Side-chain swaps in a minibinder against a bacterial DUF3052 domain-containing protein

Target sequence: MTAGYSGTPLATKLGYKRGMRLWFCGMPDSVRAEIDPDGIGVEEYDVATAGLQAAHIFVTARAEMERELTALRLLIEPAAMIWVSWPKQAAKVATDITEDVVRAVALPMGFVDVKVCAVDAVWSALKLVIRKELRAAQ

Starting binder sequence: NRDNPGRNAKLRKLAARLYETAAKESKDPDLALILIGIAHLSGFFVEAKEKDLEKIANSILAIFKKAKKSAGPKARKILAEFEKEFKEIMAQ

The two are predicted to dock like this:
């Protein structure tokens, strides 16, 4: 139980709940073990498909992030959330992604960012949802 | 799906053409994003287990249907042509 500085369990910080239809992409084994999706009882998909209520992608390249978010934008439920995780600067993992880059890619697709948190010592996360006025149009 | 290499080869070619067309249609960013998304999802189909194939295919078909409803005439024609090709590949 080491994610963030609030003492709140990581799965709670990320909003993962029993029965939630979700997909993980690139999630490190240590992060997965901390979340314990089987223990929560989520409905985890092996691949991204229509009807997702949540997704969490771990990316290091802007081009990869753009492709994943473009596909997810077409698949997720209107009220769904997407967490995008990228390496912290201090982690010294090669990346062209910063928090501002996540916004620059996501906002034009109709997302808004609503929360930031640390996943662990390596990964930051930004929570994206579809802008409210676009949800009714879907 | 590894069990149908002929279909996978056709899907990879379709994905490449979807990406190429998206790049050419940069003046229609809504169309370009849809084509990129479908191309990426076609890659999921290639890698998926048999139990997930129908879900992914249906997701792609739903995206084509929804996109055509809101598309202008040029974009609708492009989408319809790719949709037809996708359906032909899935029938193999």
């Amino acid at each position: 139980m080491t994610a963030g500085y609030s003492g709140t369990p990581l799965a709670t910080k990320l909003g993962y709940k029993r029965g939630m239809r979700l997909w993980f992409c690139g999630m490190p084994d240590s992060v997965r073990a901390e979340i314990d999706p089987d223990g929560i009882g989520v409905e985890e998909y092996d691949v991204a498909t229509a009807g997702l209520q949540a997704a969490h992608i771990f990316v290091t390249a802007r081009a990869e992030m753009e492709r994943e978010l473009t596909a997810l934008r077409l698949l997720i439920e209107p009220a769904a959330m997407i967490w995008v995780s990228w390496p912290k600067q201090a982690a010294k993992v090669a990346t062209d992604i910063t928090e501002d880059v996540v916004r620059a890619v996501a906002l034009p697709m109709g997302f808004v960012d609503v929360k930031v948190c640390a996943v662990d010592a390596v990964w930051s996360a930004l929570k994206l949802v579809i802008r409210k006025e676009l949800r009714a149009a879907q | 799906n590894r069990d149908n290499p002929g279909r996978n080869a056709k899907l990879r070619k379709l994905a490449a053409r979807l990406y190429e067309t998206a790049a050419k249609e940069s003046k229609d960013p809504d169309l370009a994003l849809i084509l990129i998304g479908i191309a990426h999802l076609s890659g999921f189909f290639v890698e998926a287990k048999e139990k997930d194939l129908e879900k992914i295919a249906n997701s792609i078909l739903a995206i084509f249907k929804k996109a055509k409803k809101s598309a202008g005439p040029k974009a609708r024609k492009i989408l319809a042509e790719f949709e037809k090709e996708f359906k032909e590949i899935m029938a193999q």

The site on this DUF3052 protein combines a helical surface, including R67, E68, T70, A71, L74 and L75, with a loop running from D46 to A50. The binder has 92 residues. At the start, its helix 2 lies mainly against the helical surface and its helix 3 mainly along the loop. All structures and outcomes here are computed predictions, with no affinity measurements to back them. Each trial makes one swap in the current lead, meaning the best design so far.

1. Problem: Binder I36, in helix 2, becomes asparagine. How does I36→N compare with the starting design? Solution: Predicted affinity is higher, and the variant becomes the current lead. The isoleucine rests against target T70, whereas the asparagine only grazes it. A small polar group may suit the surroundings of the threonine hydroxyl better than a hydrocarbon does, but no new hydrogen bond appears to support that reading.

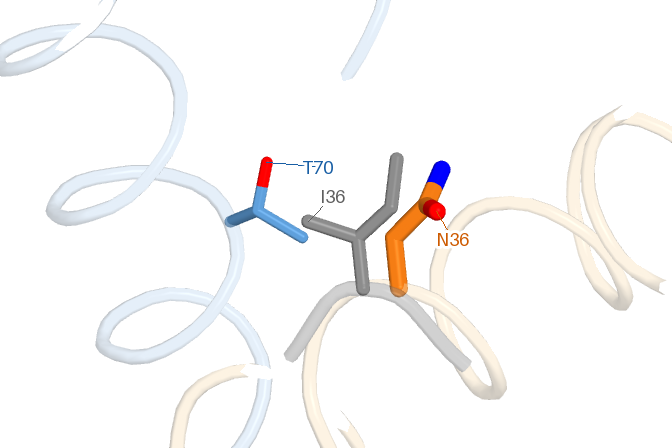
I36→N beside target T70, with the old side chain in gray, the new one in orange and target residues in blue. Each close-up shows one of several predicted models, with close polar atoms joined by dashes; only those that persist from model to model count as bonds in the text.

2. Problem: What follows when K55→L replaces a lysine in binder helix 3? Solution: The variant scores above the current lead, so L55 is carried forward. The lysine makes only glancing contact with target T49, while the leucine settles against both Y45 and T49. Binder S59 also gains a hydrogen bond to T49. A nonpolar side chain probably fits the tyrosine ring and threonine methyl better than a flexible, charged one.

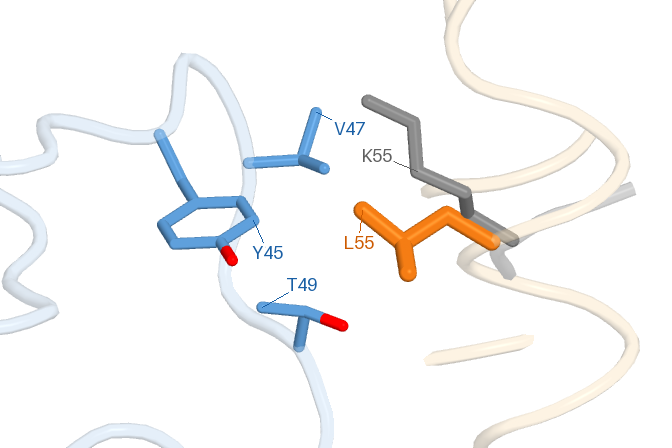
K55→L with target Y45, V47 and T49.

3. Problem: M90→I puts a branched side chain in binder helix 4. What is the effect? Solution: Predicted affinity is higher, and the swap is kept. Neither residue holds a lasting contact with the target. Elsewhere, binder H40 gains packing and a hydrogen bond with target E68, and binder F44 gains contact with target W23. The effect may be indirect, perhaps through the way the binder's helices settle together.

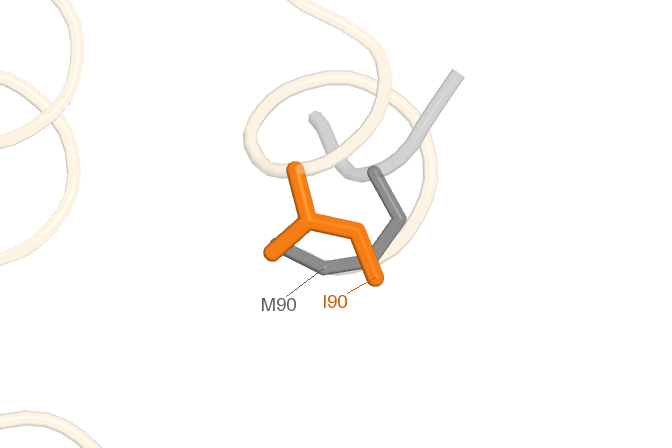
M90→I, with no target residue near enough to draw.

4. Problem: How does the design fare when I38→V shortens a side chain in binder helix 2? Solution: It scores about level with the current lead, which keeps I38. Isoleucine and valine both just brush target L74, so removing a carbon seems to leave the interface much as it is.

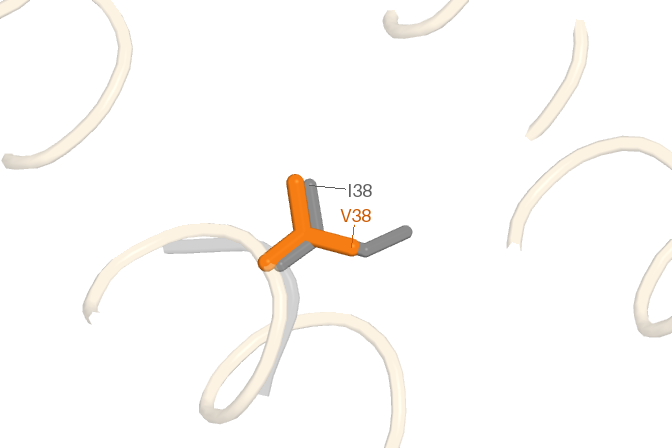
I38→V, with no target residue within drawing range.

5. Problem: K51→Q removes a positive charge from binder helix 3. Where does the variant rank? Solution: Predicted affinity is essentially unchanged, and K51 stays. The lysine forms a salt bridge with target D46, which the glutamine hardly reaches. The bridge apparently adds little, as is common when water competes for the charged groups.

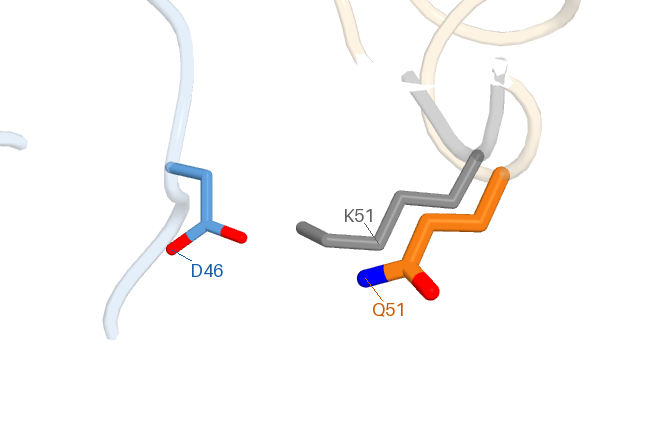
K51→Q next to target D46.

6. Problem: What does H40→Y, a larger aromatic ring in binder helix 2, do to predicted affinity? Solution: It stays about the same, and the current lead retains H40. The histidine lies against target R67 and E68 and hydrogen-bonds to E68. The tyrosine lacks that bond but covers R67, E68 and also A71. Broader packing may make up for the lost polar contact.

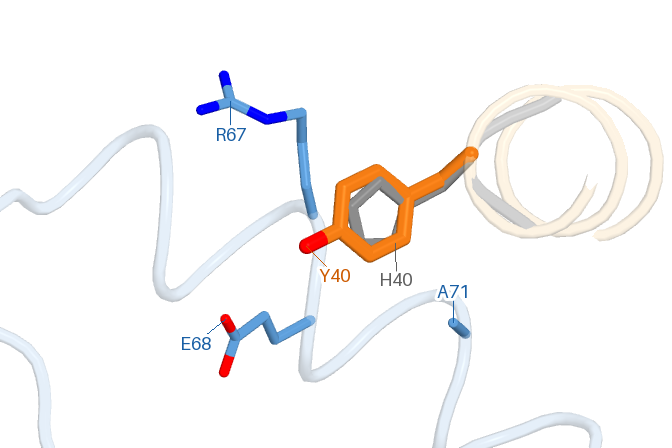
H40→Y among target R67, E68 and A71.

7. Problem: I34→V trims an isoleucine in binder helix 2. How does it compare? Solution: The variant roughly ties with the current lead and is set aside. Either side chain only skims target L74. Binder S59 loses its packing against target A50, with no evident cost.

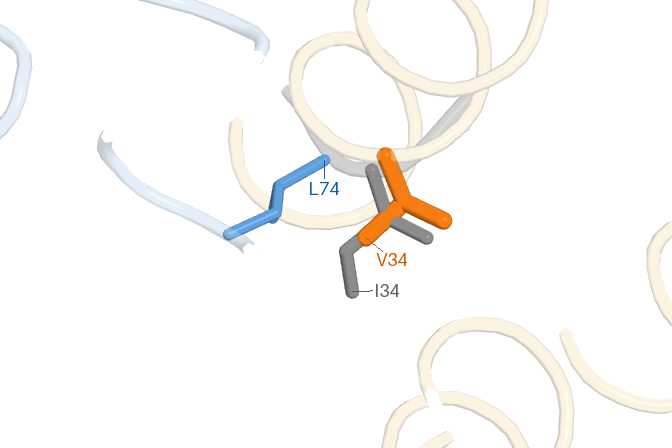
I34→V near target L74.

8. Problem: In binder helix 3, S59→M exchanges a short polar side chain for a long nonpolar one. What happens? Solution: The variant scores far below the current lead, so S59 remains. The serine fits against target T49 and A50, hydrogen-bonding to T49 and to the backbone of A50. With methionine, the binder cannot be placed reliably on the target. Crowding and the loss of the hydroxyl are plausible causes, though there are no dependable new contacts to inspect.

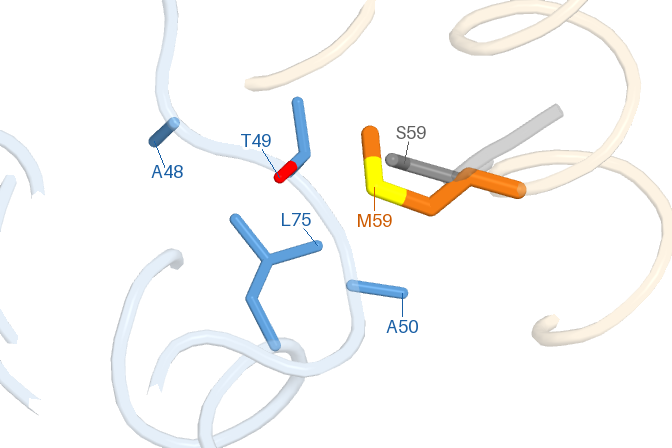
S59→M with target A48, T49, A50 and L75.

9. Problem: What is the result of F44→V, which replaces an aromatic ring in binder helix 2 with a small branched group? Solution: Predicted affinity is higher, and V44 joins the current lead. The phenylalanine leans on target W23 and A48, whereas the valine has no persistent partner on the target. Binder H40 also stops packing against target E68. These lost contacts do not explain the gain, although removing the ring might let the rest of the helix sit more comfortably.

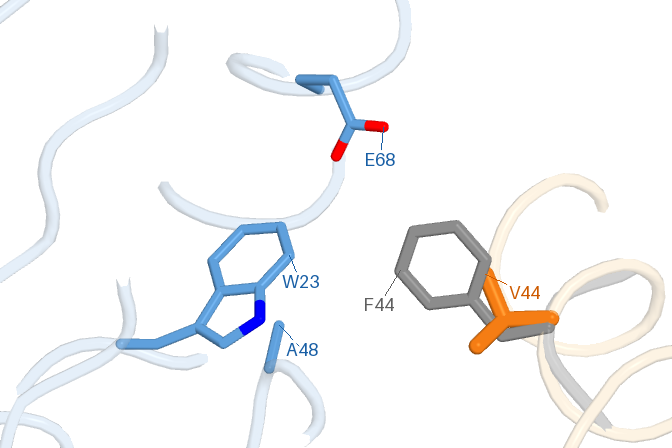
F44→V with target W23, A48 and E68.

10. Problem: S59→A takes the hydroxyl off binder position 59. How does predicted affinity respond? Solution: It is lower, and the serine is retained. Alanine cannot reproduce the serine's hydrogen bonds to target T49 and the A50 backbone, and it makes only faint contact with A50 and L75. Since this swap adds no bulk, it suggests that the hydroxyl itself is valuable against the loop.

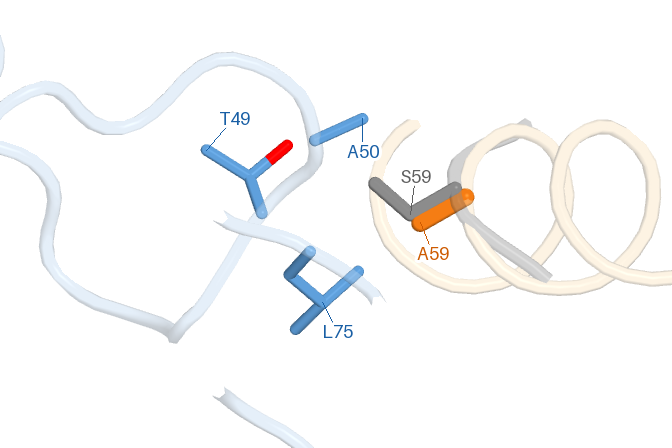
S59→A beside target T49, A50 and L75.

11. Problem: Where does L41→F, an aliphatic-to-aromatic swap in binder helix 2, place the design? Solution: It scores far below the current lead and is dropped. The leucine nestles against target A71 and L75. The phenylalanine keeps those partners and adds A48, but binder H40 loses its hydrogen bond to target E68. The ring may be too bulky for this spot, shifting the helix even as it touches more of the target.

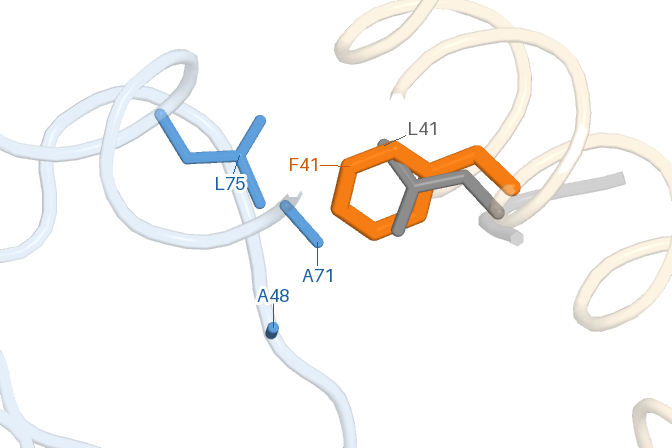
L41→F with target A48, A71 and L75.

12. Problem: Y19→F removes a hydroxyl from binder helix 1. What is the outcome? Solution: Predicted affinity holds about steady, and Y19 stays. The tyrosine is at the edge of contact with target R67, and the phenylalanine makes no consistent contact. The bond between binder H40 and target E68 disappears here too, so its loss alone is unlikely to explain the large drop in trial 11.

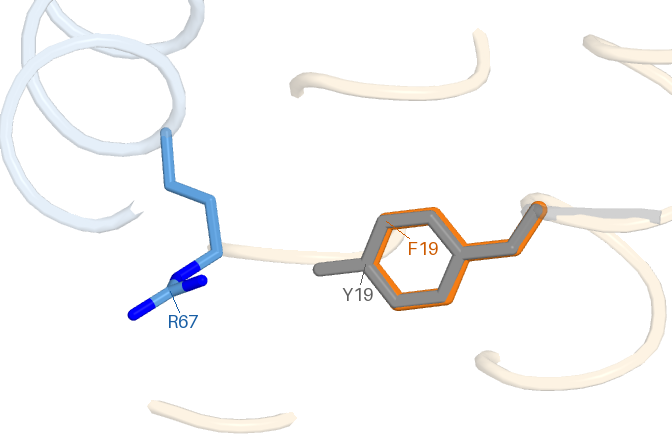
Y19→F near target R67.

13. Problem: How does I56→M, which gives binder helix 3 a more flexible nonpolar side chain, perform? Solution: The variant scores on a par with the current lead and is not adopted. Methionine sits against target V47 just as isoleucine does. That hydrophobic contact appears to accept either shape.

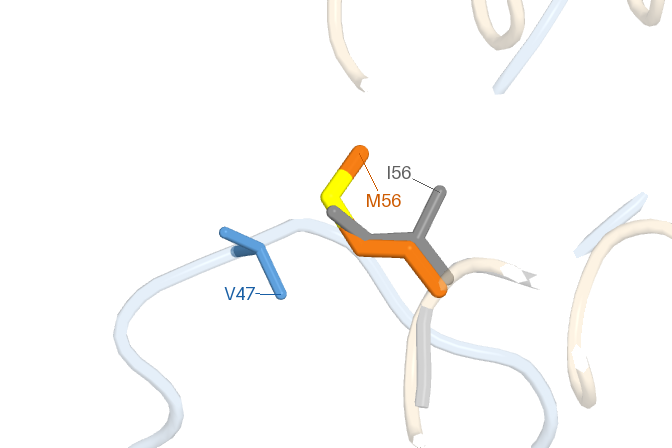
I56→M beside target V47.

14. Problem: I56→S makes the same binder position small and polar. What does that do? Solution: There is no clear change in predicted affinity, and I56 remains. The serine gives up the isoleucine's packing against target V47 and finds no stable replacement. Taken with the methionine result, this suggests that the contact contributes little.

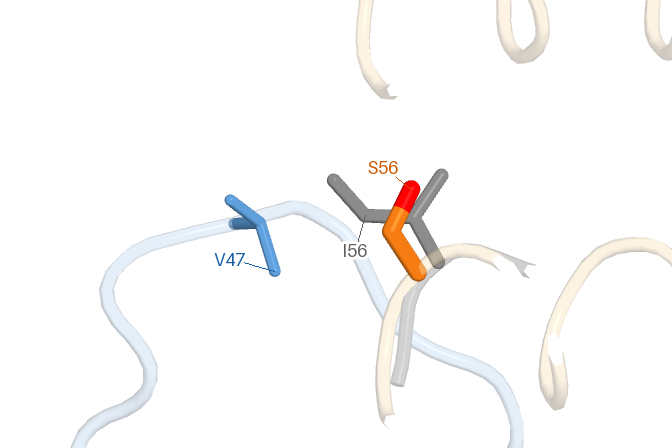
I56→S beside target V47.

15. Problem: What happens when H40→T puts a short, polar side chain at binder position 40? Solution: Predicted affinity is lower, so the histidine is kept. In the current lead, H40 packs against target R67 and A71 and hydrogen-bonds to E68. The threonine loses the bond and scarcely reaches R67 or A71. Tyrosine also lacks the bond yet holds level in trial 6, so the packing supplied by a ring may be the more important feature.

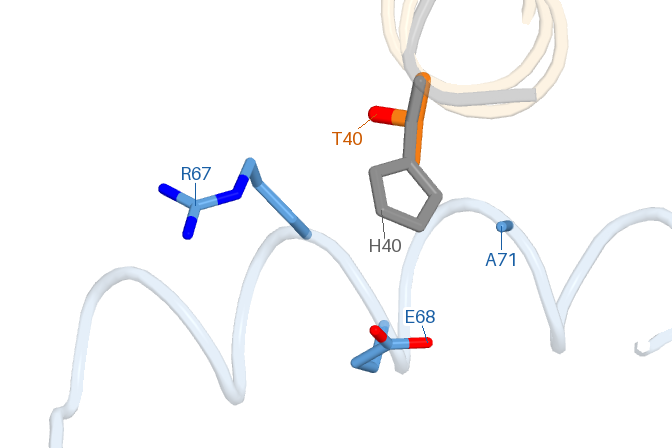
H40→T among target R67, E68 and A71.

16. Problem: K51→T places a short, uncharged residue in binder helix 3. How does it score? Solution: It comes out about even with the current lead, which is unchanged. The threonine has no regular target contact, so position 51 loses its salt bridge to target D46, and binder K49 forms one instead. That may compensate, although the glutamine result already suggests that the K51 bridge is dispensable.

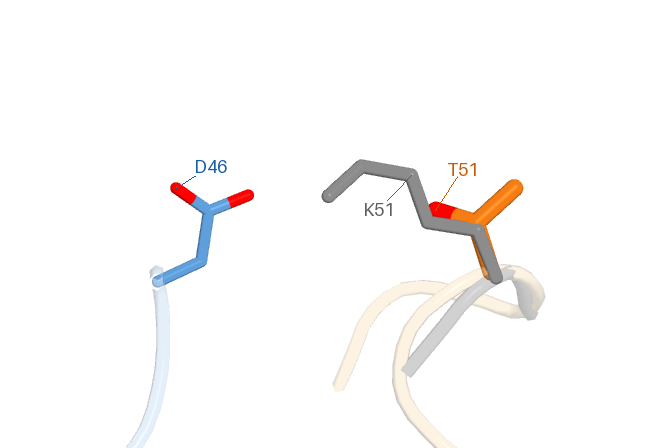
K51→T next to target D46.

17. Problem: G37→Q adds a side chain where binder helix 2 has none. What is the effect on predicted affinity? Solution: It is far lower, and G37 is preserved. The glycine lies in light contact with target T70, A71 and L74, while the glutamine variant yields no trustworthy bound arrangement. Glycine probably allows the binder and target helices to approach closely, leaving too little room for a long side chain.

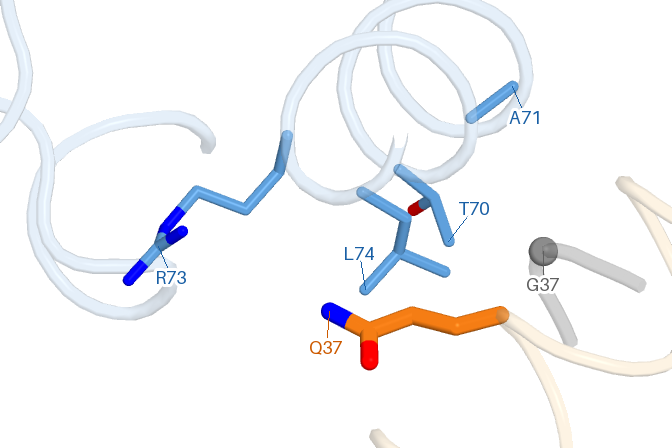
G37→Q with target T70, A71, R73 and L74.

18. Problem: How does the design respond to L41→W, a tryptophan in binder helix 2? Solution: The variant scores far below the current lead, and the leucine stays. Like phenylalanine, tryptophan adds target A48 to the leucine's partners A71 and L75, while the hydrogen bond from binder H40 to target E68 is lost. Both aromatic swaps point to a space that suits leucine and poorly accommodates a large, rigid ring.

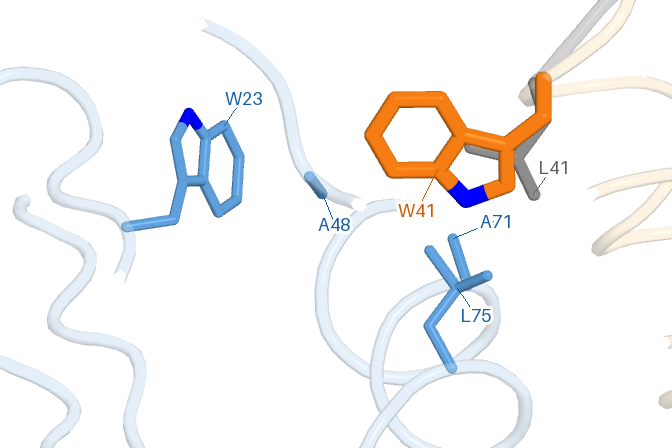
L41→W with target W23, A48, A71 and L75.

19. Problem: I63→V shortens a nonpolar side chain in binder helix 3. Where does it land? Solution: Predicted affinity is much the same, and I63 is retained. The isoleucine spans target L74 and L75, whereas the valine meets only L74. The remaining hydrophobic contact appears to be enough.

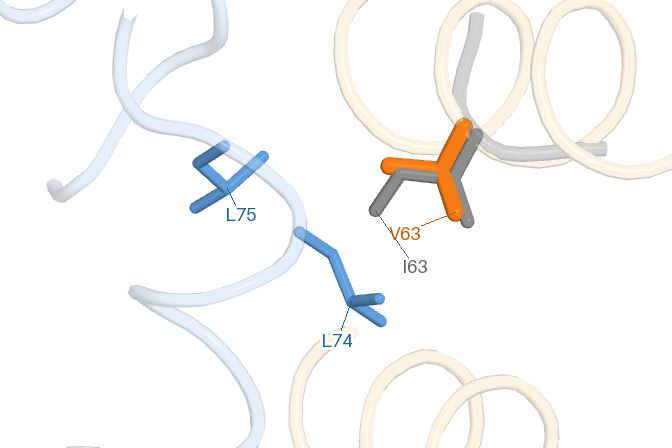
I63→V beside target L74 and L75.

The best design overall is the current lead from trial 9 onward. It carries I36→N, F44→V, K55→L and M90→I, and its predicted affinity is far higher than that of the starting design, with a confidently modelled interface.

Final binder sequence: NRDNPGRNAKLRKLAARLYETAAKESKDPDLALILNGIAHLSGVFVEAKEKDLELIANSILAIFKKAKKSAGPKARKILAEFEKEFKEIIAQ

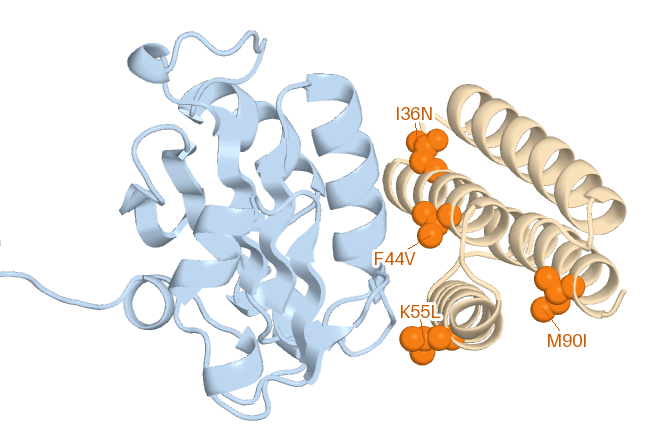
The whole final complex, with the target in pale blue, the binder in pale orange and the side chains that differ from the start as orange spheres.

Against the target's helical surface, the predictions favor a closely fitting binder helix 2: glycine at 37, leucine at 41 against target A71 and L75, and a ring such as histidine or tyrosine at 40 beside target R67 and E68. They prefer asparagine to isoleucine at binder position 36 and valine to phenylalanine at 44, even though each makes less contact. Away from the interface, they prefer isoleucine to methionine at 90.

Along the target loop, the predictions favor serine at binder position 59, hydrogen-bonded to target T49 and the A50 backbone, and leucine at 55 against target T49 and the nearby strand residue Y45. Either isoleucine or valine serves at binder position 63 against target L74, and positions 51 and 56 tolerate the swaps tried. In the final model, binder L33 also meets target T70 and L74, binder D52 meets target V47 while lying near the like charge of D46, and binder K66 hydrogen-bonds to target Q138, but no trial tests these positions.

The swaps to avoid, by these predictions, are those that put a long side chain at binder position 37 or 59 or an aromatic ring at 41. Removing the hydroxyl at 59 or replacing the ring at 40 with threonine carries a smaller but clear predicted cost.